# Minibinder design against a Bacilli GTP pyrophosphokinase

The target is a GTP pyrophosphokinase from Bacilli, and the sequence used here may cover only one of its domains. The binding site combines an exposed β-strand edge with a neighbouring hydrophobic surface rimmed by charged residues.

Target sequence: VEDIHEVVRLLRSRKDFEITIERDYITNKKASGYRSYHLIIEYPVQRIEGEKIVICEIQIRTLAMNFWATIEHTLNYKYMGEYPQELHNRLIRAAEAAFLLDKEMSEIREEIMEANYYFSDKKKNVD

The binder is an 83-residue miniprotein that lays helix 1 across the hydrophobic surface and pairs strand 3 with the target's strand through backbone hydrogen bonds.

Starting design: QLEFEPGAYIGAPEADVPADASSPEAREARRLAERALRRLVEILIRILRRMGLTPEQYQIYVVEIRITPEEIRLRIEIVPNPQ

Folding the sequences together gives this model.
Amino acid sequence: VEDIHEVVRLLRSRKDFEITIERDYITNKKASGYRSYHLIIEYPVQRIEGEKIVICEIQIRTLAMNFWATIEHTLNYKYMGEYPQELHNRLIRAAEAAFLLDKEMSEIREEIMEANYYFSDKKKNVD
Amino acid sequence: QLEFEPGAYIGAPEADVPADASSPEAREARRLAERALRRLVEILIRILRRMGLTPEQYQIYVVEIRITPEEIRLRIEIVPNPQ
């Protein structure tokens, strides 16, 4: 999750194009529970006759959100009218669980890296 | 051919080009779209590399290239690889 926000931060610092719309659906999930980061940019292409604007939509996903998007797309595309609301609510809860797991794993990894650095520095006395 | 090497960040492109792409205006719009796309993908690859993310972890998919008389539109997804 934090990798995605860093990618977005680096994109914001670019001067090659303008970001006109940002939608942080990682923090503010859609009603369906889907989580991604959505950008709309306007990219100027330079020509002798002047600038031409190319519009680009960029979506950035986590692994958990890619799995959720695949399931949701399959269900909504093929099961119109046959699925009760409670199944949809279960899918939303599953998407939230995947997001929380992804976030937790990122935090655990960071803590393990910090612990390894600390112990390595403190015990490096044999050599 | 749509072959991307395993070390590349780029997934197979899926592009939808207007049926009537033979006009001079359509060909020019296509060239502009391709230039913009190449530059954007290069920027995205540099960002991913700077963050230490590898092609085995993330890939870039060009989902749509849309050219109409009113606009040139690209759609790109940055997607983690399941592994």

All structures and binding changes here come from computational prediction, not measurement. Each design is made from and compared with the parent, meaning the best design so far. Substitutions are always in the binder, and they carry forward only when a design becomes the parent.

## Strand 3 at the sheet edge

R73I, in strand 3, is expected to hurt binding. The arginine rests against target I55 and forms a salt bridge with target E57, whereas isoleucine only grazes I55 and has no charge to offer. Binder R75 takes over the pairing with E57, but this apparently does not make up for what is lost. The starting design remains the parent.

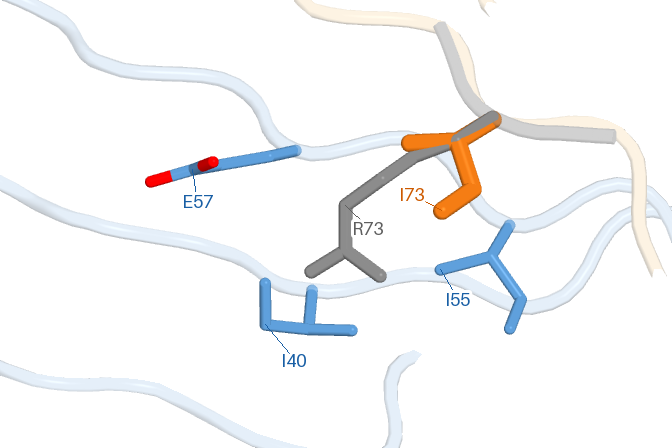
R73I beside target I40, I55 and E57, with the old side chain in gray, the new one in orange and target residues in blue. Dashes in these pictures mark polar contacts in a single prediction; only those that persist from model to model count as bonds in the text.

## The middle of helix 1

I43S is expected to hurt badly. In the parent, this helix 1 isoleucine sits against R14, D16 and F17 of a target loop. The serine design cannot be placed reliably on the target, so its contacts are unknown. A small polar side chain would plausibly leave the ring of target F17 poorly covered.

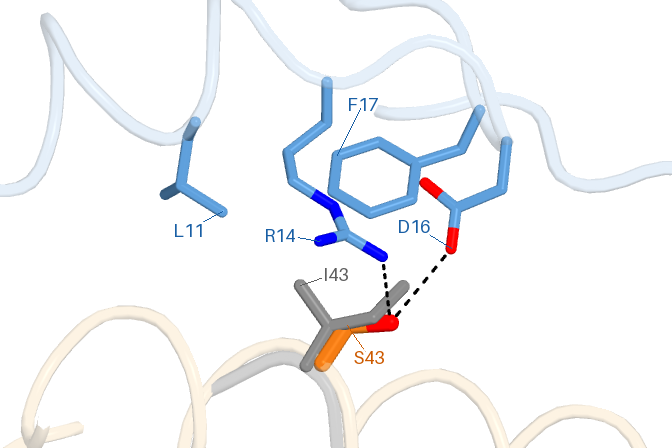
I43S with target L11, R14, D16 and F17.

Tyrosine at the same position, I43Y, is also expected to hurt a great deal. Again, no dependable bound arrangement emerges to compare with the isoleucine's contacts. Since both a smaller and a larger residue fare poorly, the target loop seems to prefer a medium-sized aliphatic side chain. The parent keeps I43.

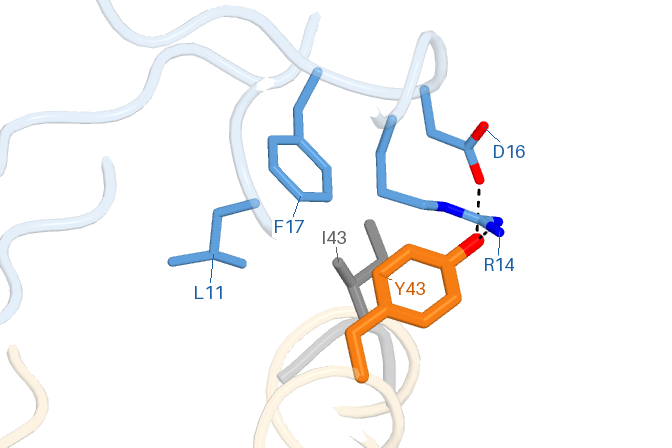
I43Y with target L11, R14, D16 and F17.

## The C-terminal end of strand 3

P80W is expected to help, and this design becomes the parent. Proline lies against target R61, T62 and L63, but it has no backbone NH to donate. Tryptophan touches target D3 and T62, while its backbone forms hydrogen bonds with target R61 and L63. The gain may therefore owe more to extended strand pairing than to the indole ring.

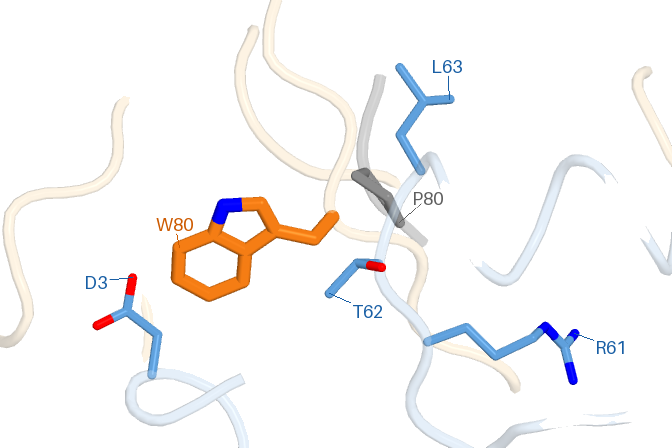
P80W with target D3, R61, T62 and L63.

## Strand 2 and the peripheral loops

With Y61R, in strand 2, predicted binding stays about the same. Neither tyrosine nor arginine holds a steady contact with the target, which probably explains why swapping an aromatic ring for a positive charge matters so little. The parent is unchanged.

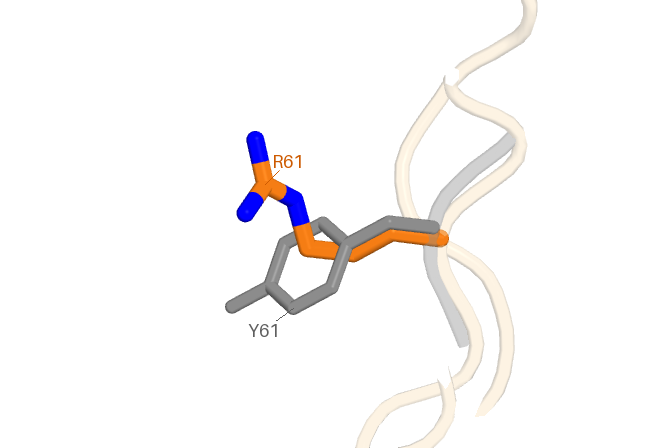
Y61R, with no target residue near enough to draw.

The loop substitution E70S is expected to neither help nor hurt, and it is not kept. Position 70 has no consistent target partner before or after. Binder L32 loses its contact with target R47 in this design, at no evident cost.

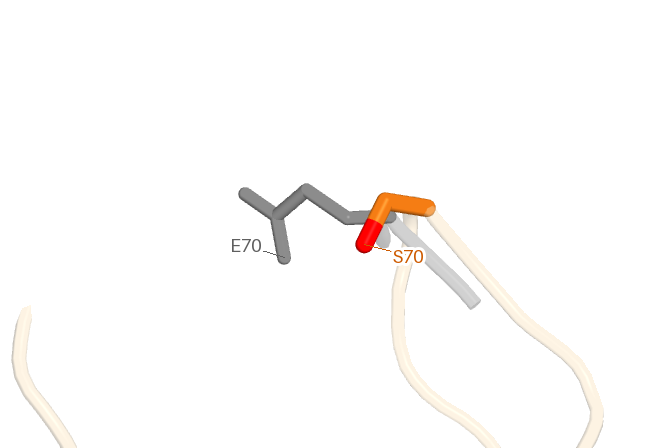
E70S, with no target residue close enough to show.

F4V, also in a loop, makes little difference to the prediction. Phenylalanine only brushes target N66 and T70, and the smaller valine has no lasting contact, so the ring seems to contribute little to the interface. F4 stays.

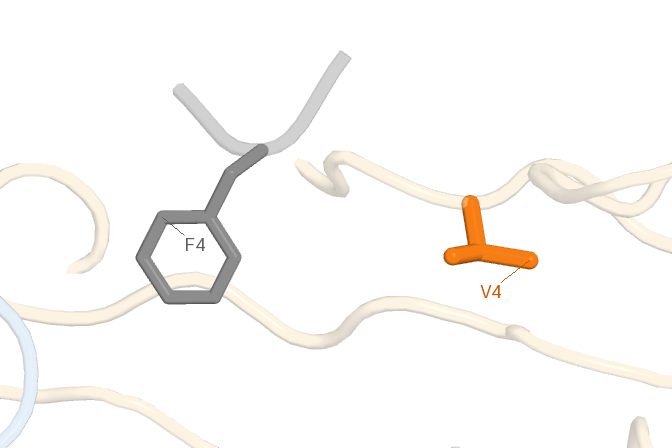
F4V, with the old binder laid onto the new pose and no target residue near enough to draw.

## Contacts around the target's N-terminal helix

Together, L44G, Y61R and W80L are expected to help, and all three pass into the new parent. In helix 1, glycine gives up the leucine's contact with target L11. Binder R61 now lightly touches target N66. At position 80, leucine keeps the backbone hydrogen bonds to target R61 and L63, and its side chain meets target D3 and I4 where tryptophan met D3 and T62.

An aliphatic contact with target I4 is a plausible benefit, but no single substitution can take the credit. Y61R alone is neutral, and the contacts suggest no reason why glycine, usually a poor helix former, would help.

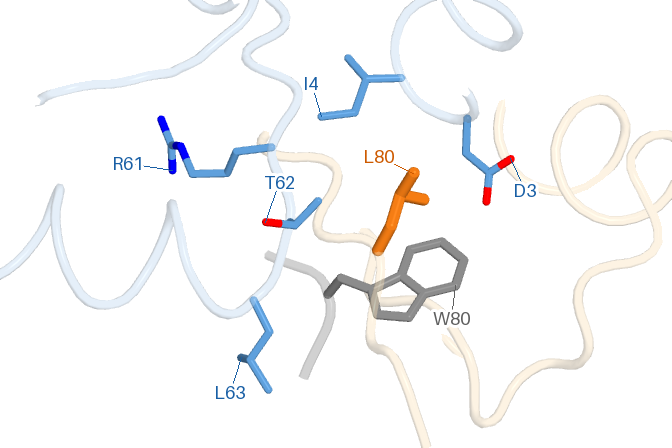
W80L with target D3, I4, R61, T62 and L63.

The combination of I43R, M51N and Q83S is expected to hurt, so it is dropped. R43 stays against target D16 and F17 and forms a salt bridge with D16, but no longer touches target R14. Further along helix 1, M51 spans target D3, E6, V7 and L10, of which the shorter, polar asparagine reaches only L10. At the binder's tail, S83 trades a faint contact with target M105 for a hydrogen bond to target R109.

Binder I47 and R73 gain packing, while L32 and L40 lose some and R35 loses its hydrogen bond to the backbone of target Q46. The new polar pairings may not repay the lost nonpolar coverage, though the three effects cannot be separated.

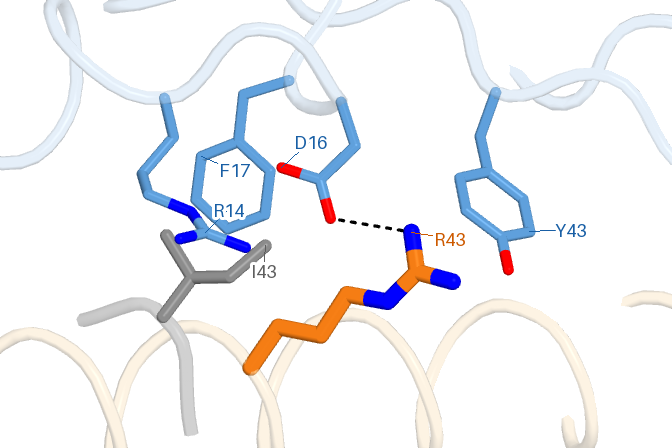
I43R with target R14, D16, F17 and Y43.

M51L leaves expected binding essentially level. Leucine lets go of target D3 but still covers E6, V7 and L10, and the backbone of binder P82 gains a hydrogen bond to target R109. Another hydrophobic side chain of similar size thus seems adequate against this helix. The parent retains M51.

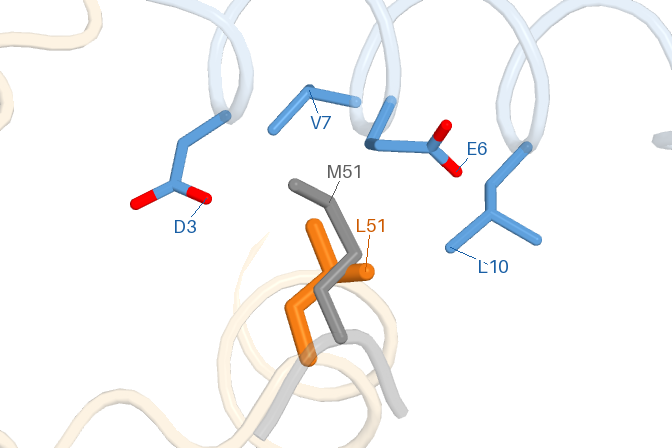
M51L with target D3, E6, V7 and L10.

## The paired strands and adjoining helix 1

L48V, R50K and I78V, made together, are expected to have little effect and are not carried forward. The two helix 1 positions remain marginal, with 48 skimming target V7 and 50 skimming target L10. In strand 3, V78 loses the isoleucine's contact with target I58 but keeps I60 and the backbone hydrogen bonds to target Q59 and R61. Each substitution preserves its chemical class, which may be why the set is tolerated.

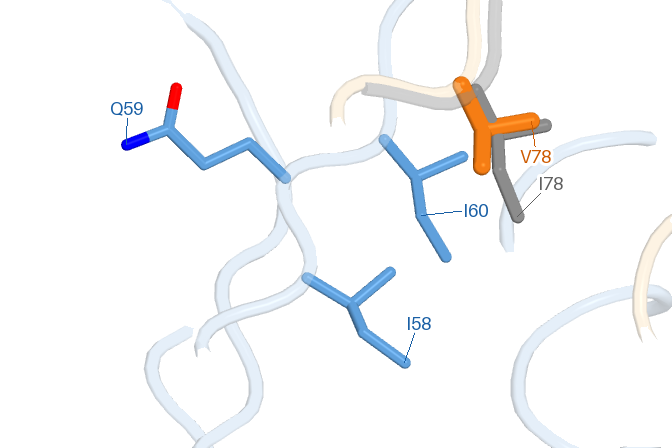
I78V with target I58, Q59 and I60.

No real change in binding is predicted for I76R. Like isoleucine, arginine lies against target C56 and pairs through its backbone with target E57 and Q59. Its long aliphatic stem may stand in for the hydrophobic side chain. Nearby, binder R75 loses its salt bridge to target E57 while binder R73 settles against target I55. The parent keeps I76.

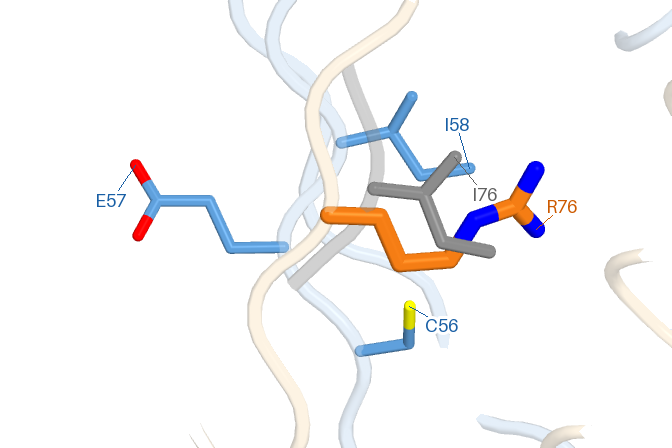
I76R with target C56, E57 and I58.

A design carrying I43E, R73I and R75N is expected to hurt binding and is set aside. E43 forms a salt bridge with target R14 but leaves target D16 and F17. Position 73 only grazes target I55 either way, and N75 replaces the salt bridge to target E57 with a hydrogen bond to target Q59. Binder R35 and L40 also lose their contacts with target Q46 and I41, respectively. Uncovering F17 would fit the other results at position 43, but the strand substitutions may share the blame.

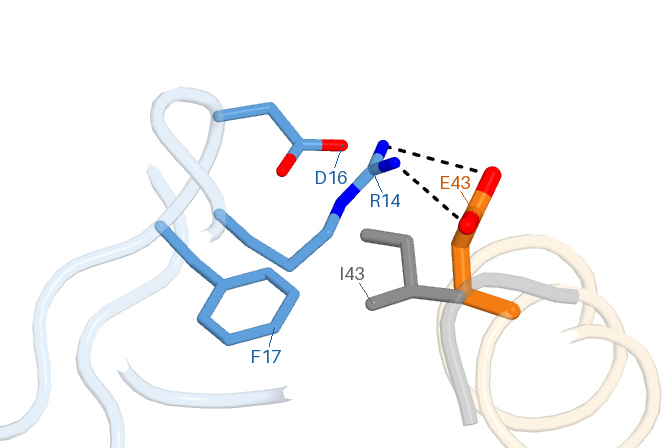
I43E with target R14, D16 and F17.

E77D comes out about even with the parent in the prediction. The shorter acid still forms a salt bridge with target R61, which suggests that either length can serve. Binder R75 shifts from target E57 to a hydrogen bond with target Q59, coming close to the like charge of target R61. E77 is retained.

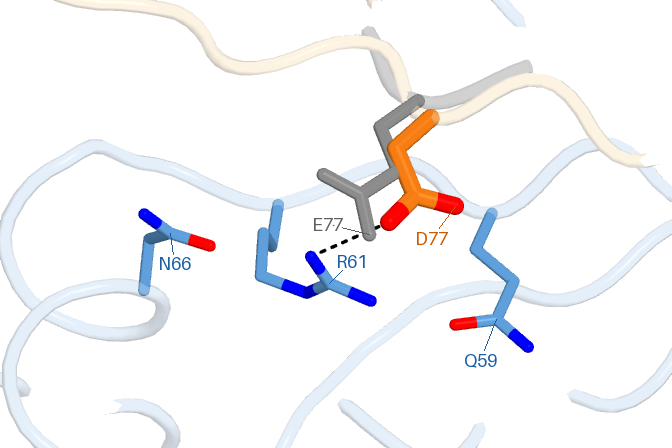
E77D with target Q59, R61 and N66.

In helix 1, I47V is expected to be neutral. Valine keeps target V7 and L10 but no longer reaches L11. Binder R73, R75 and P82 gain packing elsewhere, so the missing methyl group is either unimportant or compensated. The parent stays as it is.

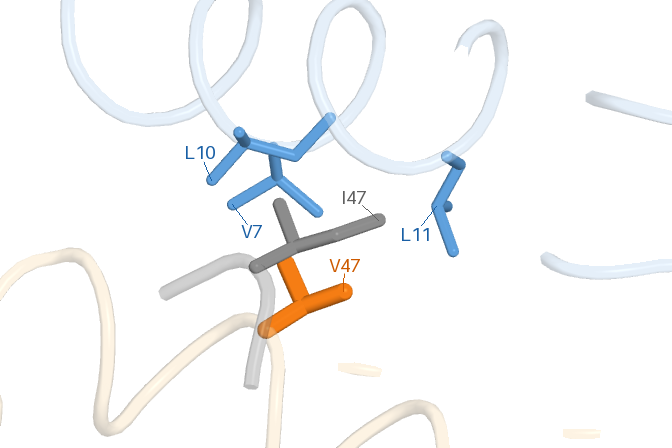
I47V with target V7, L10 and L11.

Combining R35S, R50M and E77P is expected to hurt, and none is kept. In helix 1, S35 loses the arginine's contact with target V45 and its hydrogen bond to the backbone of target Q46, while M50 gives up a faint touch on target L10. P77 removes the salt bridge to target R61 and only skims Q59 and R61, and neighbouring binder I78 comes away from target I60. Proline generally fits poorly within a β-strand and may distort this one, although its effect is not isolated here.

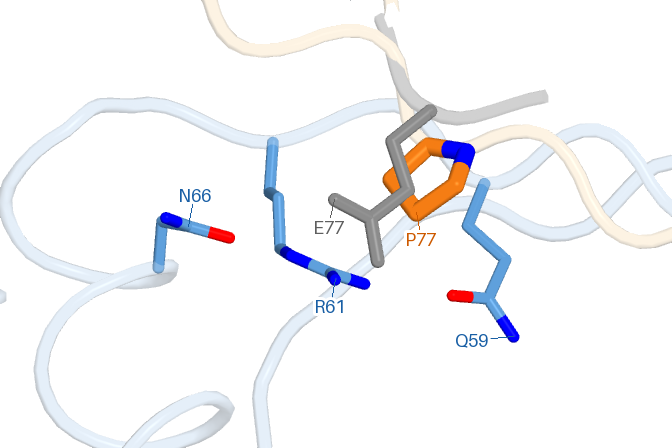
E77P with target Q59, R61 and N66.

V79I, in strand 3, is expected to help and gives the new parent. Both valine and isoleucine lie against target L63 and N66, and the only added contact is between binder R73 and target I55, so the contacts do not clearly explain the gain. Isoleucine may fill the same space more snugly while keeping the β-branching that suits a strand.

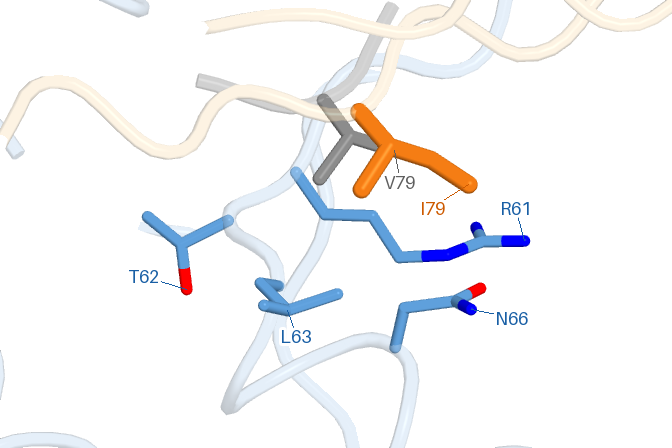
V79I with target R61, T62, L63 and N66.

## The whole interface

The best design carries L44G, Y61R, V79I and P80L, with position 80 reached by way of tryptophan. It is predicted to bind far better than the starting design, and its interface is modelled with confidence.

Final design: QLEFEPGAYIGAPEADVPADASSPEAREARRLAERALRRLVEIGIRILRRMGLTPEQYQIRVVEIRITPEEIRLRIEIILNPQ

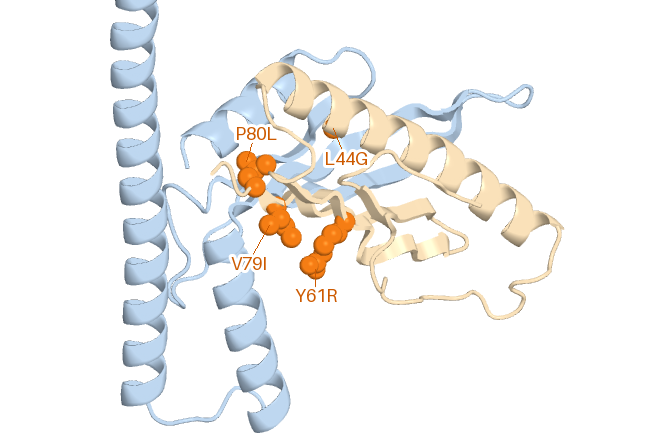
The final complex, with the target in pale blue, the binder in pale orange and side chains that differ from the start as orange spheres.

The predictions favor a binder strand that pairs along target I55 to L63 through the backbone of positions 72, 74, 76, 78 and 80. These carry aliphatic side chains in the best design, although 76 also accepts arginine. Position 80 does better with a residue that can donate a backbone hydrogen bond, and 79 does better with isoleucine than valine. At 77, either acidic residue can pair with target R61.

On helix 1, the favored designs keep L40 and I43 against target F17, hydrophobic residues at 47 and 51 against target V7 and L10, and R35 within reach of the target Q46 backbone. Isoleucine at 43 is the clearest preference: serine and tyrosine are strongly disfavored, and both combinations that put a charge there fare worse despite new salt bridges. The predictions also argue against isoleucine at 73 and, less certainly because they appear only in combinations, against asparagine at 51, serine at 35 and proline at 77.